# Design notebook: an antibody Fv against 5-carboxymethyl-2-hydroxymuconate isomerase

Target, 5-carboxymethyl-2-hydroxymuconate isomerase from Holophagaceae: MPHTTLEYTPTIAEQPDFQAFWEQLHRFLSEDCPFHLKDIKSRAYRCDEFRMAGGARDLAFVHLTILVLEGRDEATLTKVGQGALDLLKAHFARSLETLQADLTVEVRGMRKDCYFKATSVKAP

Starting antibody Fv (H: heavy chain, L: light chain, each numbered sequentially): VH: EVQLQQSGPELVRPGASMKISCKASGYTFLVYSMNWVKQSHGKNLEWIGLIWPSAGVASYNQKFKGKATLTVDKSSSTAYMELLSLTSEDSAVYYCARSAYSSGGYRGLAYWGQGTTLTVSS VL: QAVVTQESALTTSPGETVTLTCRSSTGAITEEKYVNWVQEKPDHLFTGLIGGTSNRVPGVPARFSGSLIGDKAALTITGAQTEDEAIYFCALRYKDFSVFGGGTKLTVL

Computed backbone of the complex, before any changes:
């Protein structure tokens, strides 16, 4: 844990380089935040069906959800959220400038006793 | 505060190339595009192009394709414009200008460098 | 390519209201062109005034306002001051491409 999920509209201005984004995000979460690199897992979903506001055409969103185990203090959660948002702003700067785009980060706590994991004997 | 500090004036010979720098401070360099503008005859403004510093991706006015090359150095928060195959037509004042946008709907070139005078003499 | 046209020069007096206009060769200027206005004062001093049609840059005096009027964009100075003597450029944004107008020299006598 953490698990990150990026949801985005096809209307963004970029051709995203998700591997470059996740390399920076995973480094941030493991070097500047108290998470272990080996535990971080990220995925992205393109929202081909979406609606924003009243349905205007030049609108876009990128929403990043970061699931962490509960028990982190508020300073840590704020650092995670703000640092991730700064990375989104850099990677989606063209969308911010040329469209009406919303970039958001949500950091969610998960109950420790509701998270179950099995790992193979040899890690990658 | 946002500041854009350009390199000083240059006198160059026809056929040469030269590079103008624009050092940015007072904001997050990677988040805003850097634009370049040519001012001829003390009045006319032409947009040359812009670059998004995070991706290093540039867009050019068709008139300046092959003439101008835009780059950035992320570690020094510096944008560069290289001008090639200089002629007297390239004699002008050149500006970097940072884009700005806000949730309130502002979009435009809010912050400008002091200008770099280029003189191409035969 | 779009040609953006402005009045070459206008004269006003302190306290008067003056309107500068900006017209595009490609048709009516709409909100999506994100028209912006830039002021040039002596010694190549450029500052942004208004962008996204009507939004002032922080610190720009309230006497500067922007709008769309008919097919044109407009910069209105309500109660012009002698320090407003400058060259004013409009610019339009076409996605990743910007076009400047020819500039209006405003004289305040």
């Amino acid at each position: 844990m953490p698990h990150t999920t990026l949801e985005y509209t096809p209307t963004i201005a970029e051709q995203p380089d998700f591997q470059a984004f996740w390399e920076q995000l995973h480094r941030f979460l493991s070097e500047d935040c108290p998470f272990h690199l080996k535990d971080i897992k990220s995925r992205a979903y393109r929202c081909d069906e979406f609606r924003m506001a009243g349905g205007a055409r030049d609108l876009a969103f990128v929403h990043l959800t970061i699931l962490v185990l509960e028990g982190r203090d508020e300073a840590t959660l704020t650092k995670v959220g703000q640092g991730a948002l700064d990375l989104l702003k850099a990677h989606f700067a063209r969308s911010l400038e040329t469209l009406q785009a919303d970039l958001t980060v949500e950091v969610r706590g998960m109950r420790k006793d509701c998270y179950f994991k099995a790992t193979s004997v040899k890690a990658p | 505060e946002v500041q854009l500090q350009q390199s000083g004036p240059e006198l160059v010979r026809p056929g040469a190339s030269m590079k103008i720098s624009c050092k940015a401070s007072g904001y997050t360099f990677l988040v805003y595009s850097m634009n370049w503008v040519k001012q001829s005859h003390g009045k006319n403004l032409e947009w040359i192009g812009l670059i998004w510093p995070s991706a290093g991706v540039a867009s050019y006015n068709q008139k300046f394709k092959g003439k101008a090359t835009l780059t950035v150095d992320k570690s020094s928060s510096t944008a560069y414009m290289e001008l090639l195959s200089l002629t007297s037509e390239d004699s002008a004042v050149y500006y970097c200008a940072r884009s700005a946008y806000s949730s309130g709907g502002y979009r435009g070139l809010a912050y400008w460098g002091q200008g770099t005078t280029l003189t191409v003499s035969s | 390519q779009a040609v953006v046209t402005q009045e070459s020069a206008l004269t006003t007096s302190p306290g008067e209201t003056v309107t500068l206009t900006c017209r595009s060769s490609t048709g009516a200027i709409t909100e999506e062109k994100y028209v912006n206005w830039v002021q040039e004062k002596p010694d190549h001093l450029f500052t942004g005034l208004i962008g996204g049609t009507s939004n002032r840059v922080p610190g720009v005096p309230a006497r500067f306002s922007g709008s769309l009027i008919g097919d044109k964009a407009a910069l209105t100075i309500t109660g012009a001051q002698t320090e407003d003597e400058a060259i004013y450029f409009c610019a339009l944004r076409y996605k990743d491409f910007s076009v400047f107008g020819g500039g209006t020299k405003l004289t305040v006598l």

Every structure here, and every gain, loss or tie, is a computational estimate, not a measurement.

## 1. H:S33I with H:Y101F

The parent is the starting design. H:Ser33, in CDR-H1, hydrogen-bonds to target Glu97. H:Tyr101, in CDR-H3, lies against target Leu96 and Glu97. The mutations put isoleucine at 33 and phenylalanine at 101.

Following H:S33I and H:Y101F, the binder–target complex shows impaired predicted binding. The model finds no reliable placement for the variant, so its new contacts cannot be read. Isoleucine is bulkier than serine and cannot hydrogen-bond, which may hurt beside a charged glutamate, but the two changes are not separated. The parent stays.

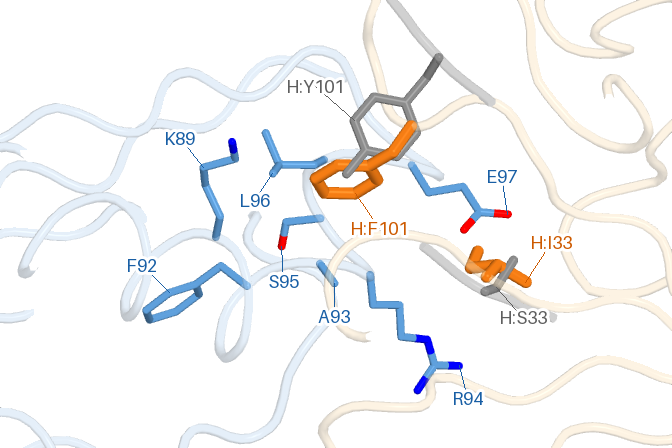
Close-up of H:S33I and H:Y101F laid onto the earlier design's pose, with old side chains gray, new ones orange, and target residues including Arg94, Leu96 and Glu97 blue. Here and below, any dashes link polar atoms that lie close in one sampled model; only those that persist from model to model count as bonds in the text.

## 2. H:S99Y

H:Ser99 sits in CDR-H3 and hydrogen-bonds to target Glu97. The mutation replaces this small polar residue with a large aromatic one.

The H:S99Y variant binds the target far better, probably. H:Tyr99 now lies against Glu97 instead of hydrogen-bonding to it. Elsewhere, the backbone of H:Ser33 gains a hydrogen bond to Glu97 and L:Tyr34 reaches target Thr98, while H:Ser54 loses its hydrogen bond to the backbone of target Ala90. The likely reason is tyrosine's larger contact surface. This design becomes the parent.

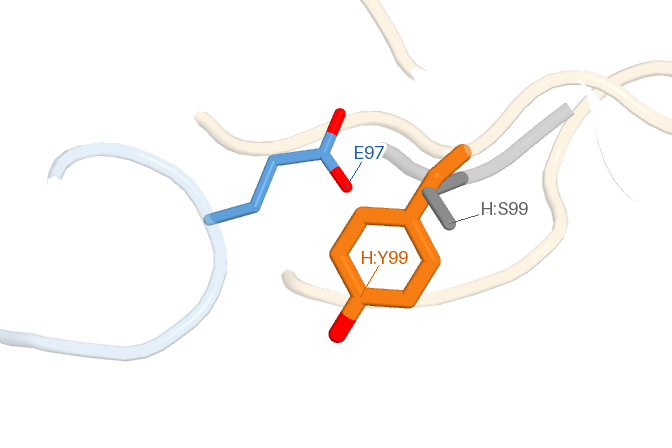
Close-up of H:S99Y beside target Glu97.

## 3. H:Y99S with L:R93H

H:Tyr99 rests on target Glu97. L:Arg93, in CDR-L3, forms a salt bridge with the same glutamate. One mutation puts serine back at H:99; the other puts histidine at L:93.

mut H:Y99S + L:R93H | predicted affinity flag: DOWN, by a large margin. No dependable pose emerges for either new side chain. Serine gives up the aromatic surface, and histidine, often uncharged near neutral pH, is a less certain partner for glutamate than arginine. Either loss could contribute. The parent stays.

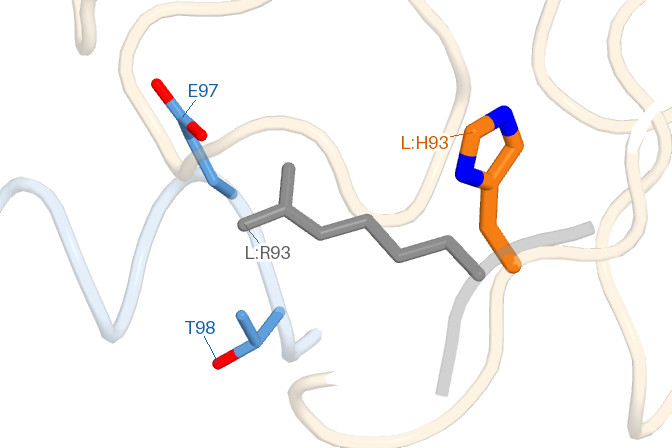
Close-up of L:R93H laid onto the earlier design's pose, with target Glu97 and Thr98.

## 4. L:R93K with L:D96Y

Both positions are in CDR-L3. L:Arg93 forms a salt bridge with target Glu97, and L:Asp96 forms one with target Arg94. Lysine keeps the positive charge at 93, while tyrosine removes the negative charge at 96.

Following L:R93K and L:D96Y, the binder–target complex shows strongly impaired predicted binding. L:Lys93 keeps the salt bridge and also touches Glu97 more broadly, but L:Tyr96 finds no lasting contact. The H:Ser33 backbone hydrogen bond and the L:Tyr34 contact with Thr98 disappear too. Losing the negative partner for Arg94 is a plausible cause, though the pair was tested only together. The parent stays.

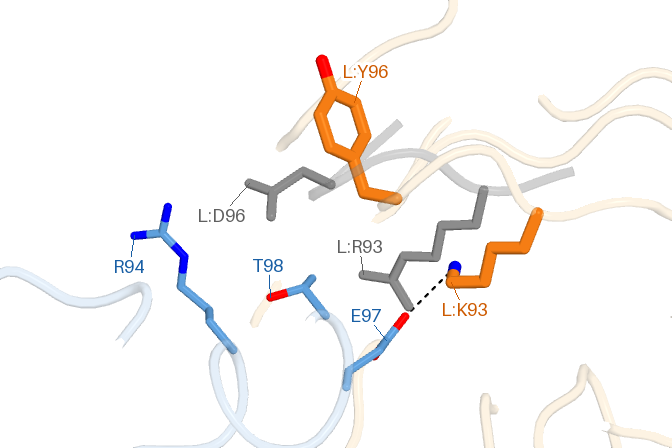
Close-up of L:R93K and L:D96Y with target Arg94, Glu97 and Thr98.

## 5. H:S54F with L:K95R

H:Ser54, in CDR-H2, sits against target Ala90. L:Lys95, in CDR-L3, only grazes target Thr98. The mutations place a large aromatic residue at H:54 and swap one positive side chain for another at L:95.

The H:S54F + L:K95R variant binds the target worse, probably. H:Phe54 actually touches more of the target, reaching Gln24, Ala90 and His91, while L:Arg95 makes the same marginal contact as lysine did. The contacts do not explain the loss. The parent stays.

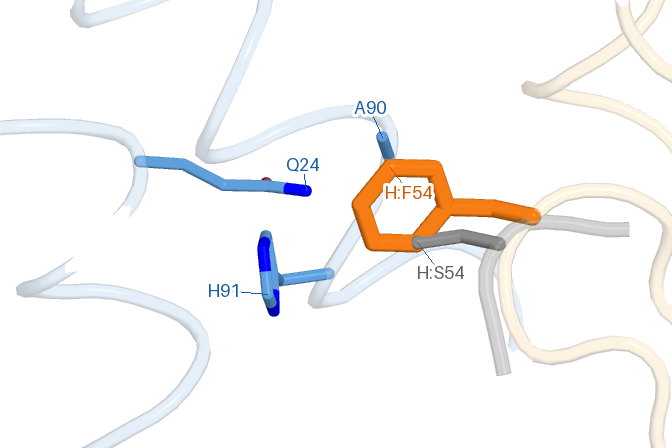
Close-up of H:S54F with target Gln24, Ala90 and His91.

## 6. H:V31F with L:D96E

H:Val31, in CDR-H1, touches target Lys89. L:Asp96 holds its salt bridge with target Arg94. Phenylalanine enlarges the first side chain; glutamate lengthens the second and keeps its charge.

mut H:V31F + L:D96E | predicted affinity flag: UP. H:Phe31 spreads over Asp86, Lys89 and Ala90, and L:Glu96 keeps the salt bridge with Arg94. L:Lys95 now settles against Thr98, while L:Tyr34 lets go of it. The broader hydrophobic contact at H:31 probably helps, but the share owed to each mutation is unknown. This design becomes the parent.

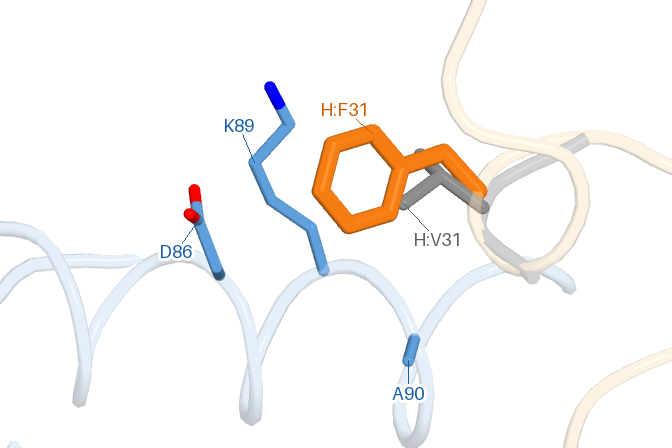
Close-up of H:V31F with target Asp86, Lys89 and Ala90.

## 7. H:S33N with H:Y99G

H:Ser33 hydrogen-bonds to target Glu97 through both its side chain and its backbone, and H:Tyr99 lies against the same residue. Asparagine is polar but larger than serine; glycine has no side chain at all.

Following H:S33N and H:Y99G, the binder–target complex shows strongly impaired predicted binding. The variant's pose is too uncertain to yield contacts. Glycine cannot supply tyrosine's surface, which probably accounts for some of the loss; the effect of asparagine stays hidden behind it. The parent stays.

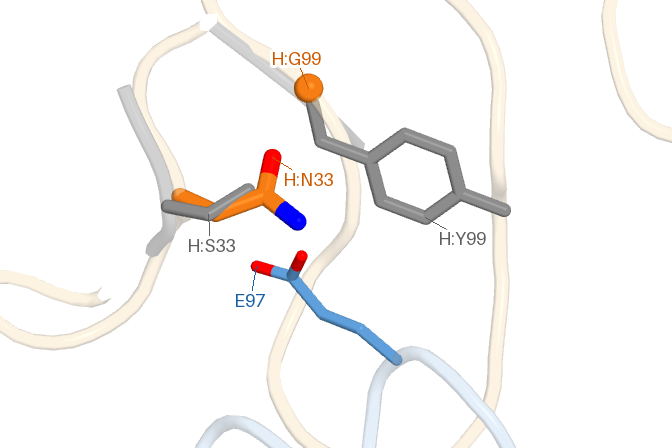
Close-up of H:S33N and H:Y99G laid onto the earlier design's pose, with target Glu97.

## 8. H:Y32F

H:Tyr32, in CDR-H1, makes only a slight contact with target Glu97. The mutation removes its hydroxyl group and keeps the ring.

The H:Y32F variant binds the target about equally, probably. H:Phe32 makes the same slight contact, which suggests that the hydroxyl matters little here. The parent stays.

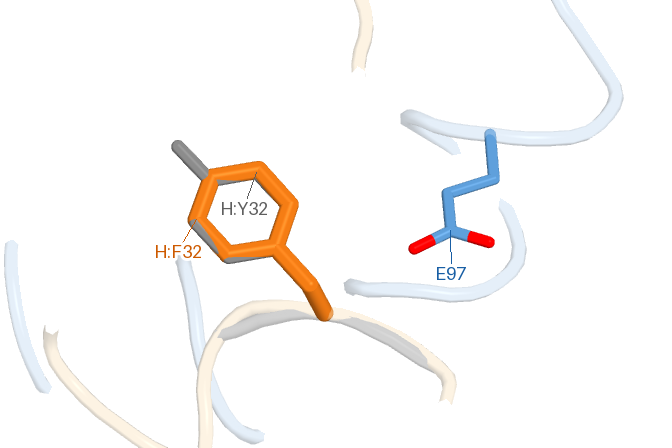
Close-up of H:Y32F near target Glu97.

## 9. H:F31H with H:S33R

H:Phe31 covers target Asp86, Lys89 and Ala90, and H:Ser33 hydrogen-bonds to target Glu97. Histidine brings a smaller, more polar ring to 31; arginine brings length and positive charge to 33.

mut H:F31H + H:S33R | predicted affinity flag: DOWN, by a large margin. The model does not settle on a trustworthy pose. Arginine's charge is opposite to that of Glu97, yet the pair still fails, so its bulk in serine's place may be the problem. The change at 31 could also contribute. The parent stays.

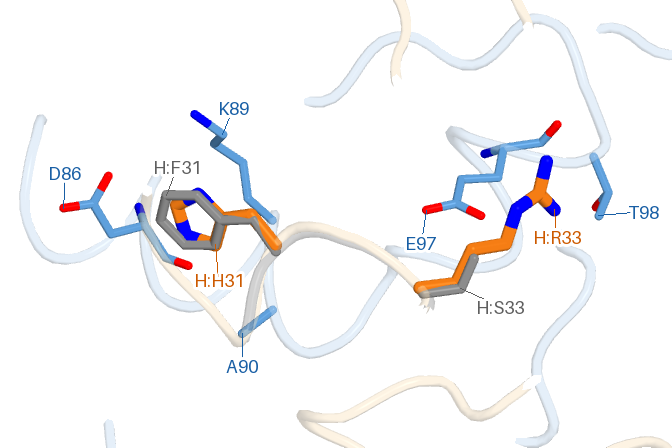
Close-up of H:F31H and H:S33R laid onto the earlier design's pose, with target residues including Asp86, Lys89 and Glu97.

## 10. H:S54G

H:Ser54 sits against target Ala90. Glycine strips the position of its side chain.

Following H:S54G, the binder–target complex shows essentially unchanged predicted binding. H:Gly54 keeps only a faint contact with Ala90, so the serine side chain seems to contribute little. The parent stays.

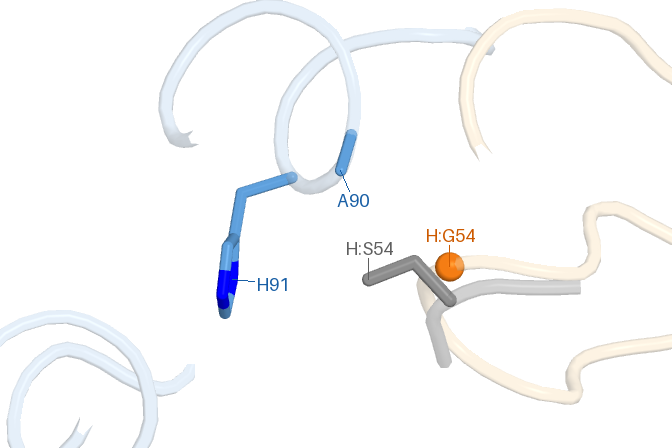
Close-up of H:S54G with target Ala90 and His91.

## 11. H:S33R with H:W52Q

H:Ser33 hydrogen-bonds to target Glu97. H:Trp52, in CDR-H2, lies across target Ala93, Arg94 and Glu97. Arginine goes in at 33, and glutamine replaces the aromatic residue at 52.

The H:S33R + H:W52Q variant binds the target far worse, probably. Neither new residue has a placement that can be trusted. Glutamine lacks tryptophan's broad aromatic surface, a likely handicap, but arginine at 33 may be equally to blame. The parent stays.

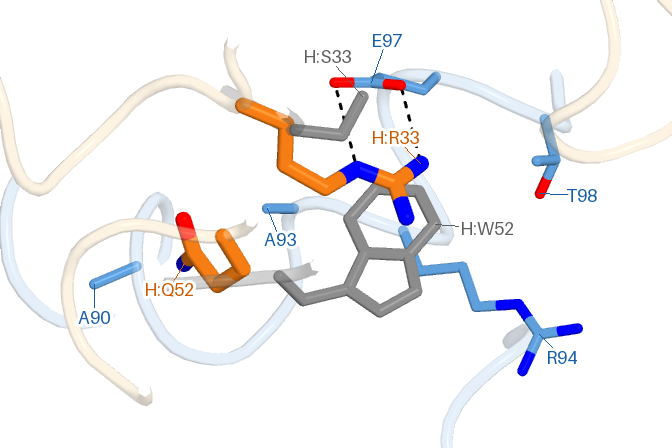
Close-up of H:S33R and H:W52Q with target residues including Ala93, Arg94 and Glu97.

## 12. H:Y99H with H:Y101M

Both tyrosines are in CDR-H3. H:Tyr99 contacts target Glu97, and H:Tyr101 contacts Leu96 and Glu97. Histidine keeps a smaller ring at 99; methionine puts a flexible, nonpolar chain at 101.

mut H:Y99H + H:Y101M | predicted affinity flag: DOWN, by a large margin. The new contacts cannot be read with confidence. Histidine's smaller surface at 99 is a reasonable suspect, but the pair does not isolate it. The parent stays.

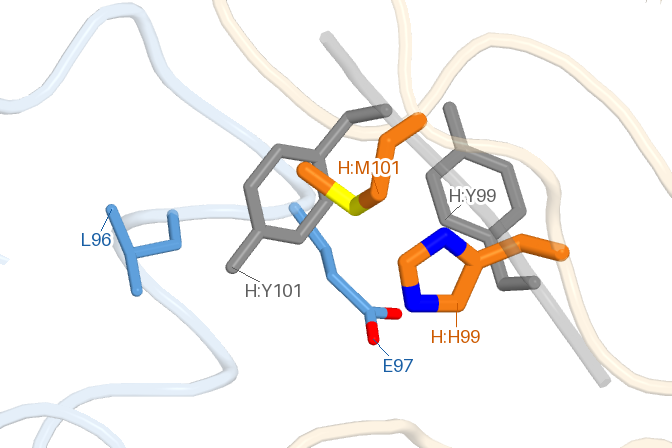
Close-up of H:Y99H and H:Y101M laid onto the earlier design's pose, with target Leu96 and Glu97.

## 13. H:Y101L with L:K95N

H:Tyr101 rests on target Leu96 and Glu97, and L:Lys95 on target Thr98. Leucine is nonpolar and has no ring; asparagine is shorter than lysine and uncharged.

Following H:Y101L and L:K95N, the binder–target complex shows about the same predicted binding. H:Leu101 keeps both contacts, while L:Asn95 does little more than graze Thr98. Leucine's nonpolar bulk probably stands in for the tyrosine, though small opposing effects could cancel. The parent stays.

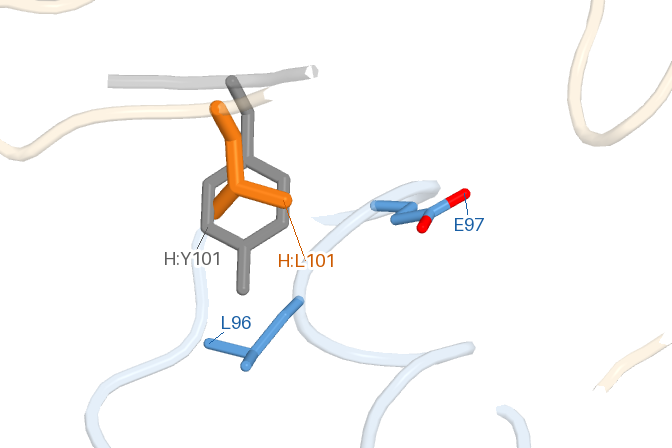
Close-up of H:Y101L with target Leu96 and Glu97.

## 14. H:F31V with H:Y99S

H:Phe31 covers target Asp86, Lys89 and Ala90, and H:Tyr99 lies against Glu97. Both mutations bring back the residues of the starting design.

The H:F31V + H:Y99S variant binds the target far worse, probably. H:Val31 touches only Lys89, and H:Ser99 hydrogen-bonds to Glu97. H:Arg107 gains contact with Glu97, but the H:Ser33 backbone hydrogen bond is lost. Two large side chains have shrunk, and the lost surface is the likely reason. The parent stays.

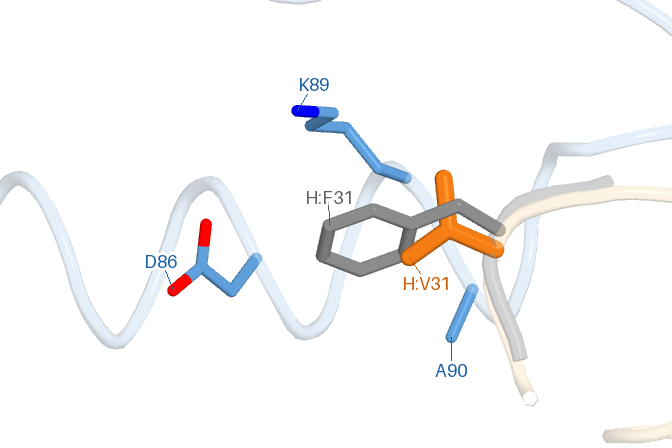
Close-up of H:F31V with target Asp86, Lys89 and Ala90.

## 15. H:Y32F with H:W52Y

H:Tyr32 barely meets target Glu97, while H:Trp52 covers target Ala93, Arg94 and Glu97. Phenylalanine goes in at 32, and tyrosine, a smaller aromatic, at 52.

mut H:Y32F + H:W52Y | predicted affinity flag: UP. H:Tyr52 stays on Ala93 and Arg94 but leaves Glu97, and H:Phe32 is as marginal as before. L:Glu96 now touches Thr98, where L:Lys95 no longer does. Since H:Y32F alone made no clear difference in this same parent, the gain points to H:W52Y, though the contacts do not show why. This design becomes the parent.

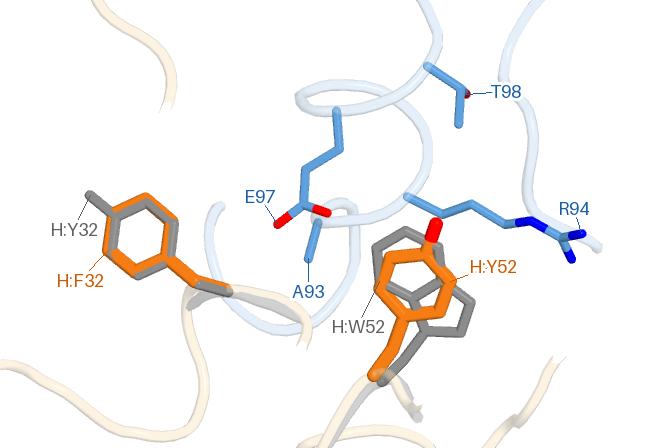
Close-up of H:Y32F and H:W52Y with target residues including Ala93, Arg94 and Glu97.

## The best design

The last parent is the best design overall, predicted to bind far better than the start. It carries H:V31F, H:Y32F, H:W52Y, H:S99Y and L:D96E.

Final design: VH: EVQLQQSGPELVRPGASMKISCKASGYTFLFFSMNWVKQSHGKNLEWIGLIYPSAGVASYNQKFKGKATLTVDKSSSTAYMELLSLTSEDSAVYYCARYAYSSGGYRGLAYWGQGTTLTVSS VL: QAVVTQESALTTSPGETVTLTCRSSTGAITEEKYVNWVQEKPDHLFTGLIGGTSNRVPGVPARFSGSLIGDKAALTITGAQTEDEAIYFCALRYKEFSVFGGGTKLTVL

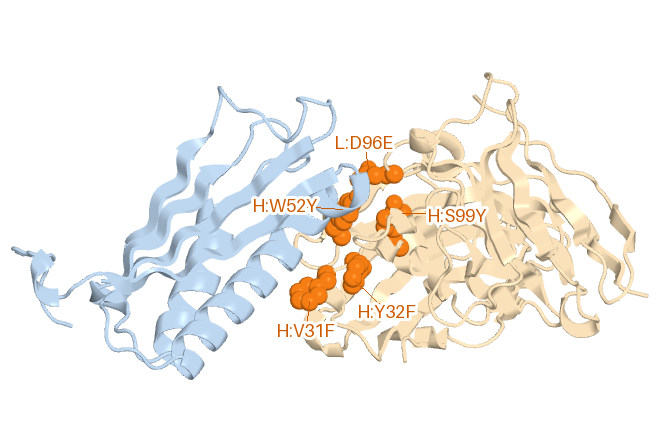
The whole final complex, with the target pale blue, the binder pale orange, and the side chains that differ from the start shown as orange spheres.

## What this target wants from a binder

The predictions favor a binder centered on target Glu97, with aromatic contacts around it. The clearest position is H:99, where tyrosine alone brings a large predicted gain, and every design that replaces it with serine, glycine or histidine falls far behind, though always alongside another mutation. At H:31, phenylalanine is favored over valine and histidine, again only from paired changes. At H:52, an aromatic residue looks right, with tyrosine ahead of tryptophan; glutamine appears only in a poor pair.

H:33 is best left as serine, small and able to hydrogen-bond to Glu97. Isoleucine, asparagine and arginine all appear in losing pairs, so neither bulk nor added positive charge looks useful there. H:Arg107 is never varied, but it hydrogen-bonds to the target backbone in both the starting and final models, which is a reason to keep it.

On the light chain, L:96 should carry a negative charge to face target Arg94; glutamate sits in the best design, and tyrosine in a much weaker one. L:Arg93 is less clear: its salt bridge with Glu97 is present early but absent from the final model's main contacts, and both replacements were tested beside other harmful or suspect changes.

Other positions are more forgiving. H:32 accepts phenylalanine, H:54 accepts glycine, and H:101 seems to accept leucine. A large aromatic at H:54 is best avoided, since its extra contacts come with a weaker prediction, although L:K95R was changed with it. More contact, then, is not always better: the predictions favor broad side chains at H:31, H:52 and H:99, and small ones at H:33 and H:54.